# Nanobody edits against a Bellilinea caldifistulae (2Fe-2S) ferredoxin domain-containing protein

Target sequence: MDTPKTVLHVCMGSACHQAGVFEILPVLQSLIEEYGLQDRLELKGAFCLGTCARAIVLKFDEDSILDINRRNVREKFIREVLSKVGVAES

Starting nanobody, numbered sequentially rather than by an antibody scheme: QVQLQESGGGLVQAGGSLRLSCAASEHTSGAAVTGWFRQAPGKEREFVAAIDLRDGRLYYADSVKGRFTISRDNAKRTQYLQMSSLKPEDTAVYYCAAEILDEESPGDEFTFYWGQGTQVTVSS

Predicted complex (target, then binder):
Amino acid sequence: MDTPKTVLHVCMGSACHQAGVFEILPVLQSLIEEYGLQDRLELKGAFCLGTCARAIVLKFDEDSILDINRRNVREKFIREVLSKVGVAES
Amino acid sequence: QVQLQESGGGLVQAGGSLRLSCAASEHTSGAAVTGWFRQAPGKEREFVAAIDLRDGRLYYADSVKGRFTISRDNAKRTQYLQMSSLKPEDTAVYYCAAEILDEESPGDEFTFYWGQGTQVTVSS
């Protein structure tokens, strides 16, 4: 039985654009490819994720991941997303 | 099933110009943001330019500001990247990208689509 993909939302609001979300999008896509998550995790854009003052914002499951930038996006992805994908505990 | 197809790449001398085009394979009336990314050999894919179709705002990476111009012909649903004052550092595969409203999702969600890429090579 196949589990539906989990979605990682990227804020596409004005505050996140001004904070440079376009610079982190390719990093997120590369991380999904690097860790082989193409069948388990989908990257989607969304408007309002709630906490525009903490741009850049991602949302995974019910959790928001705040203050994303080019320097920390890899670390926060590993800690907050990869650890929670809920797949292949080997 | 949206497919993006780039064209206009090629070999050009430093200081030269190229215009890239990107067309979608099907109707994309839900497009919110369209743009360009590039990837040089051995490097991460990086942002180049984007246009937010909701308000018309343009965004550029610092490395290309003043040299590249993004535009869109809404009637043709085609986006363009006009590249001028090209440098050898601009050598890369250029990817068209789009955020398109996912009509099957109950929220305001957008799916990211990427083209196959077109090679731009700038010789010194």

All structures and changes in binding below came from computation, not experiment.

## CDR3 and CDR2 side chains

The first mutant, E99L/L101V/G107I/F110M in CDR3, raised predicted affinity. Met110 kept phenylalanine's backbone hydrogen bond to target Gly45 and its packing on Gly45 and Phe47, and also reached target Met12 and Ala46. Leu99 replaced a charge against the nonpolar Met12, Ile107 grazed target His9, and Val101 made no steady contact. Broader hydrophobic packing may have outweighed binder Asp102's lost salt bridge to target Lys44. All four edits entered the parent sequence.

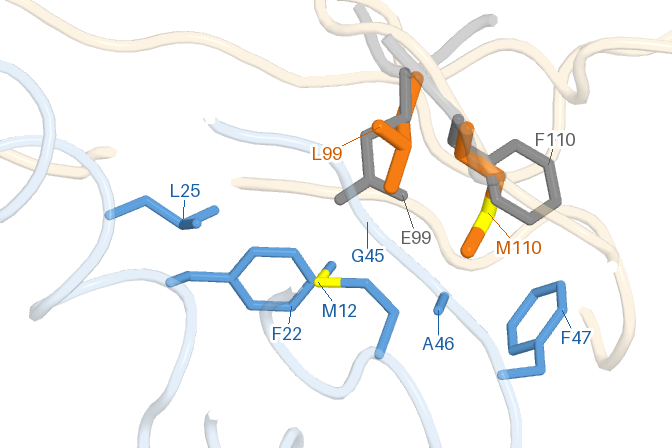
F110M and E99L near target Met12, Gly45, Ala46 and Phe47, with old side chains gray, new ones orange and target residues blue. The close-ups each come from a single predicted structure, whose polar contacts are dashed; some don't hold up in repeat predictions, and the text doesn't count them.

R57K/Y59W in CDR2 left predicted affinity essentially unchanged. Trp59 retained tyrosine's packing on target His17 and Phe22 and added Gln18, which Arg57 had brushed and Lys57 did not. A larger ring seemed tolerable, but the parent sequence stayed.

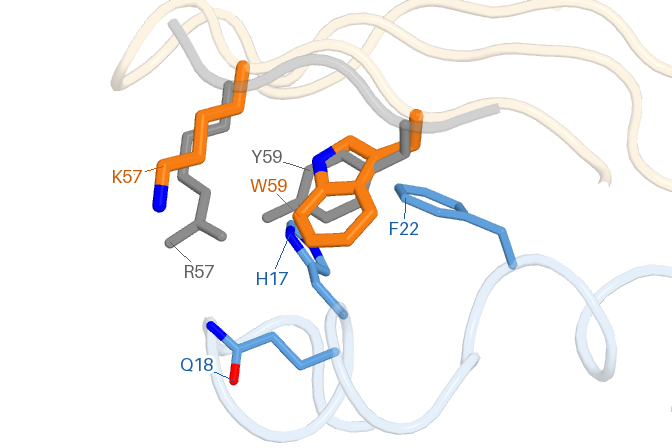
Y59W and R57K beside target His17, Gln18 and Phe22.

With L99A alone, predicted affinity rose. Alanine gave up leucine's contact with target Met12, but binder Phe112 now packed there, and Val101 met target Phe47. A small residue probably left its neighbors room to settle. This mutant became the parent sequence.

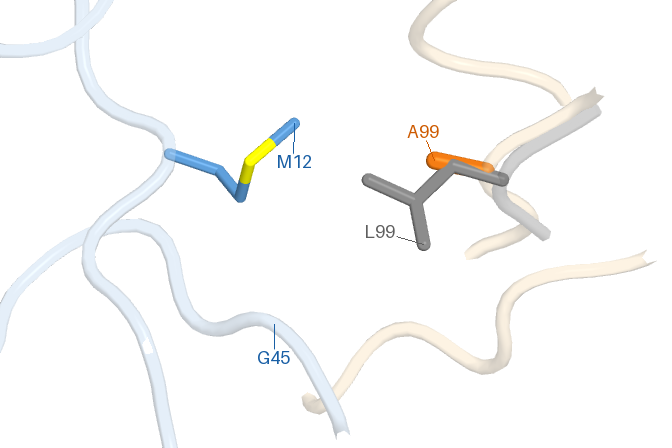
L99A near target Met12 and Gly45.

V33L/E109W had a negative predicted effect and was dropped. Leu33 in CDR1 packed on target Phe22 as valine had. Trp109 preserved glutamate's hydrogen bond to target His9 and its packing on His9 and Lys44, but could not form the Lys44 salt bridge, a plausible cost.

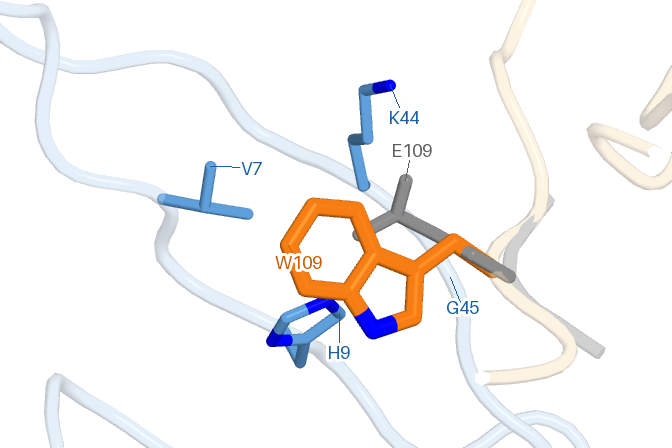
E109W with target Val7, His9, Lys44 and Gly45.

## Around target His17 and Phe22

Predicted affinity fell with A50S/R57L/Y59F/T111S. Ser50 kept alanine's contact with target Phe22 and added a hydrogen bond to His17, while binder Asp52 lost its own bond to that histidine. Phe59 stayed on His17 but traded Phe22 for Gln18. Leu57 made no steady contact, and Ser111, like threonine, only skimmed target Lys44. Rearrangement around His17 may have been responsible, though no edit was isolated.

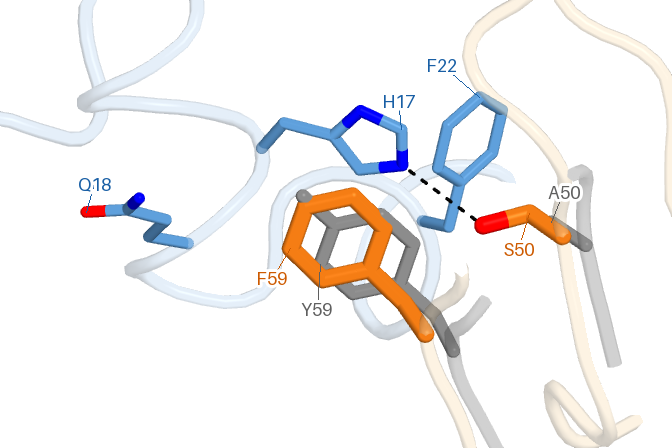
Y59F and A50S by target His17, Gln18 and Phe22.

Y59R by itself lowered predicted affinity. Arginine still lay against target His17 and Phe22, although binder Val101 lost target Phe47. A flexible, charged chain presumably suited these rings less well than tyrosine's flat face.

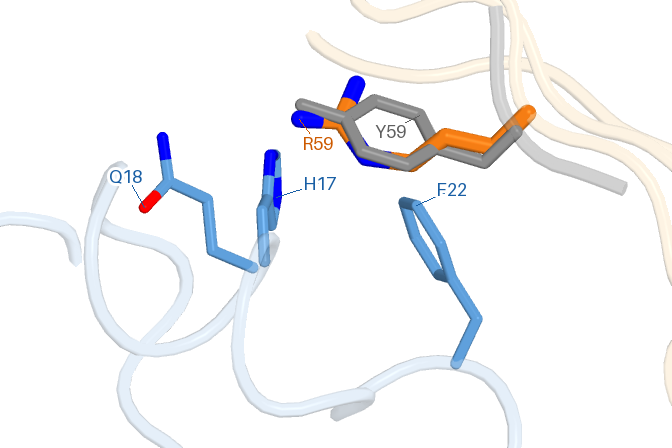
Y59R against target His17, Gln18 and Phe22.

For Y59E/E109I, the predicted effect was negative. Glu59 retained tyrosine's partners, but binder Asp52 lost its hydrogen bond to target His17. Ile109 packed on target His9, Lys44 and Ala46 without glutamate's hydrogen bond or salt bridge. Either edit could have hurt, even with binder Asp102 now pairing with Lys44.

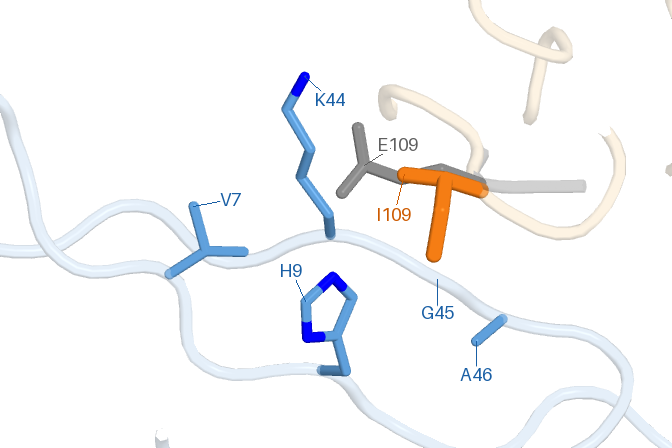
E109I among target Val7, His9, Lys44, Gly45 and Ala46.

V33I/Y59H/I107L/T111N reduced predicted affinity. Ile33 added target Met12 to its Phe22 contact, Asn111 gained a hydrogen bond to target Lys44, and His59 kept tyrosine's partners. Leu107, however, lost isoleucine's packing on target His9. That loss or the smaller ring at 59 may have offset the gains.

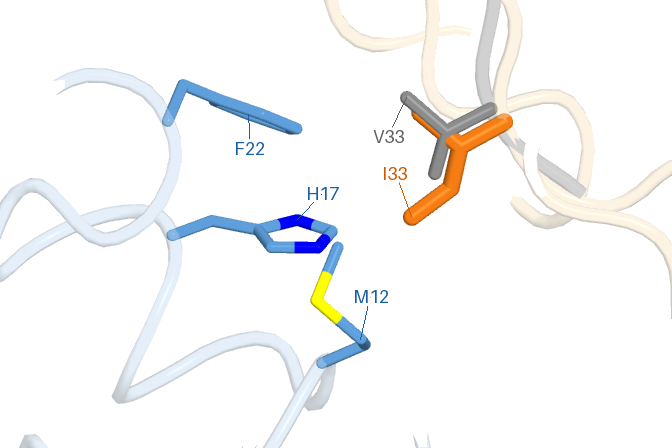
V33I near target Met12, His17 and Phe22.

## Around target Lys44 and Phe47

D108G/T111D made little difference to predicted affinity and was not kept. Gly108 only brushed target Phe47, where aspartate had packed. Asp111 turned a marginal contact with target Lys44 into a salt bridge but sat near target Glu42, so attraction and repulsion may have cancelled.

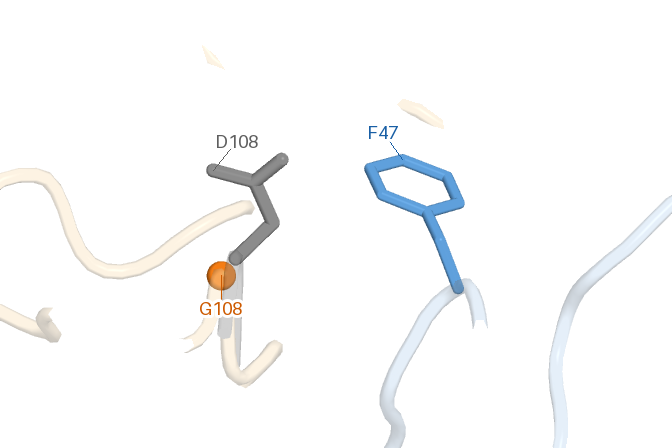
D108G beside target Phe47.

Predicted affinity fell sharply with R54K/Y59E/V101A/F112H. Phe112 had nestled among target Val10, Met12, Leu25, Leu43, Lys44 and Gly45, whereas the more polar His112 merely grazed Leu25. Glu59 lost its target contacts, and Ala101 lost target Phe47, although Lys54 packed on it as arginine had. Emptying the largely hydrophobic site at 112 was a likely contributor.

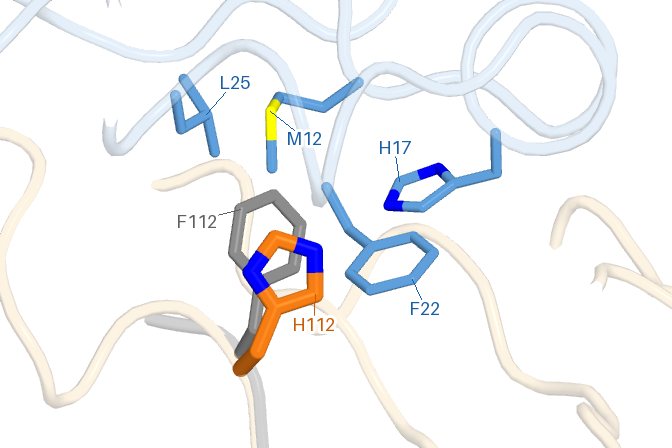
F112H with target Met12, His17, Phe22 and Leu25, the old binder laid onto the new pose.

A50R/R54I/D55I/E109T gave a negative predicted effect. Arg50 remained on target Phe22, but binder Asp52 and Tyr59 both lost target His17, perhaps crowded by the larger side chain. Ile54 lost arginine's packing on target Phe47, and Ile55 lost a faint contact with Ser14. Thr109 exchanged target His9 and Lys44 for Ala46. New framework salt bridges apparently did not compensate.

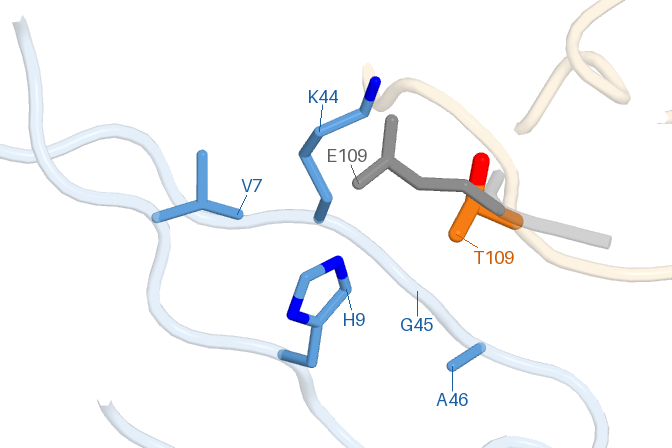
E109T near target Val7, His9, Lys44, Gly45 and Ala46.

## CDR loops facing the target's helices, loops and strands

R57H/Y59K brought predicted affinity down. His57 lost arginine's light touch on target Gln18, and Lys59 held Phe22 but not His17. Binder Val101 and Phe112 also lost some packing. The result again suggested that a charged chain was a poor substitute for Tyr59.

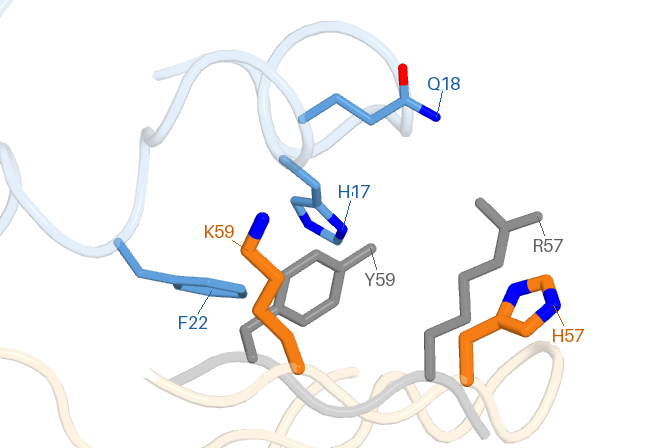
Y59K and R57H near target His17, Gln18 and Phe22.

Under T28S/V101L/I107D/D108G, predicted affinity held roughly level, and the parent sequence stood. Position 28 remained off the interface, and Leu101 packed on target Phe47 like valine. Asp107 gave up target His9 and, like Gly108, only skimmed the stretch around target Phe47. Gains elsewhere, including binder Asp102's salt bridge to target Lys44, may have balanced this.

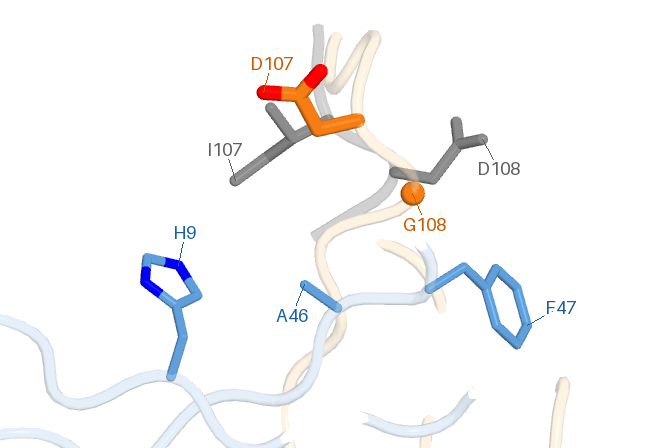
I107D and D108G by target His9, Ala46 and Phe47.

D55Y was neutral in its predicted effect and was not adopted. Tyrosine, like aspartate, scarcely reached target Ser14, suggesting a peripheral position.

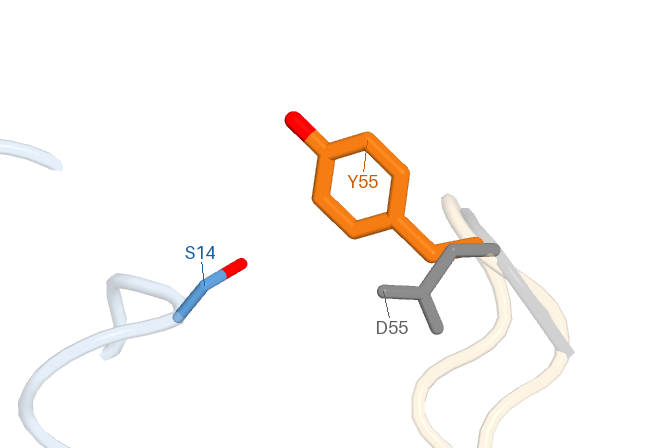
D55Y beside target Ser14.

A large fall in predicted affinity followed Y59K/F112M. Met112 kept only target Leu25 and Lys44 from phenylalanine's partners, Lys59 just grazed the His17 and Phe22 patch, and binder Asp52 lost its hydrogen bond to His17. The drop exceeded that of R57H/Y59K, suggesting that position 112 needed a rigid ring as well as hydrophobicity.

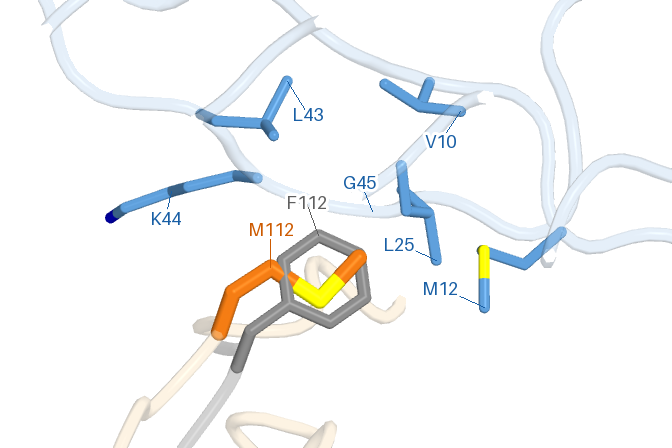
F112M among target Val10, Met12, Leu25, Leu43, Lys44 and Gly45.

D102L/D108G had a positive predicted effect and was carried forward. Neither residue at 102 made steady target contact. Gly108 replaced aspartate's packing on target Phe47 with a hydrogen bond between backbones, and the Ile107 backbone bonded to those of target Phe47 and Cys48, although Val101 lost its contact. Glycine's flexibility may have allowed this pairing, but both earlier mutants carrying D108G were neutral, so Leu102 or the retained Ile107 and Thr111 may also have mattered.

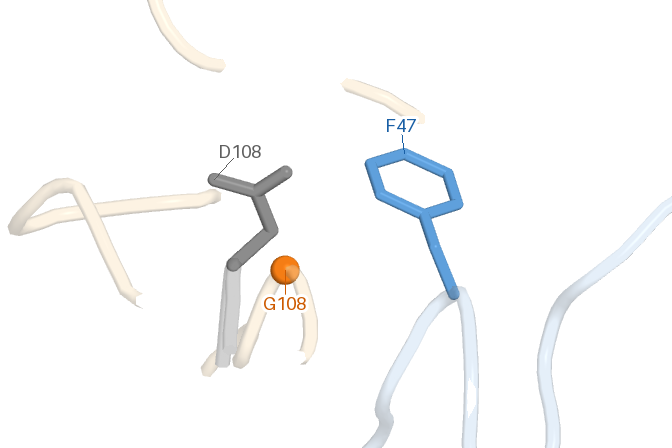
D108G with target Phe47.

## The complex and the target's preferences

The best design carried E99A/L101V/D102L/G107I/D108G/F110M, all in CDR3, and its predicted affinity was far above that of the start.

Final sequence: QVQLQESGGGLVQAGGSLRLSCAASEHTSGAAVTGWFRQAPGKEREFVAAIDLRDGRLYYADSVKGRFTISRDNAKRTQYLQMSSLKPEDTAVYYCAAAIVLEESPIGEMTFYWGQGTQVTVSS

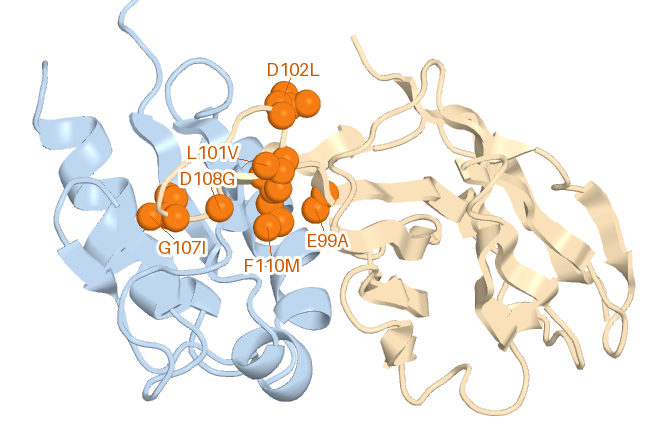
The whole final complex, with the target pale blue, the binder pale orange and side chains differing from the start as orange spheres.

The predictions favored a CDR3 that paired backbone to backbone with target Gly45, Phe47 and Cys48 through Met110, Gly108 and Ile107. Alongside it, they favored phenylalanine at 112 in the hydrophobic site by target Met12 and Leu25, glutamate at 109 for target His9 and Lys44, and a small residue at 99.

On the helical side, they favored a large aromatic at 59, tyrosine or possibly tryptophan, against target His17 and Phe22, with binder Asp52 hydrogen bonding to His17. Binder Val33, Phe47 and Ala50 covered Phe22, while framework Phe37 and Arg45 rested on target Pro26. Positions 28 and 55 seemed tolerant. The models argued against charge at 59 and, on evidence from combined edits only, against removing the acid at 109 or replacing Phe112.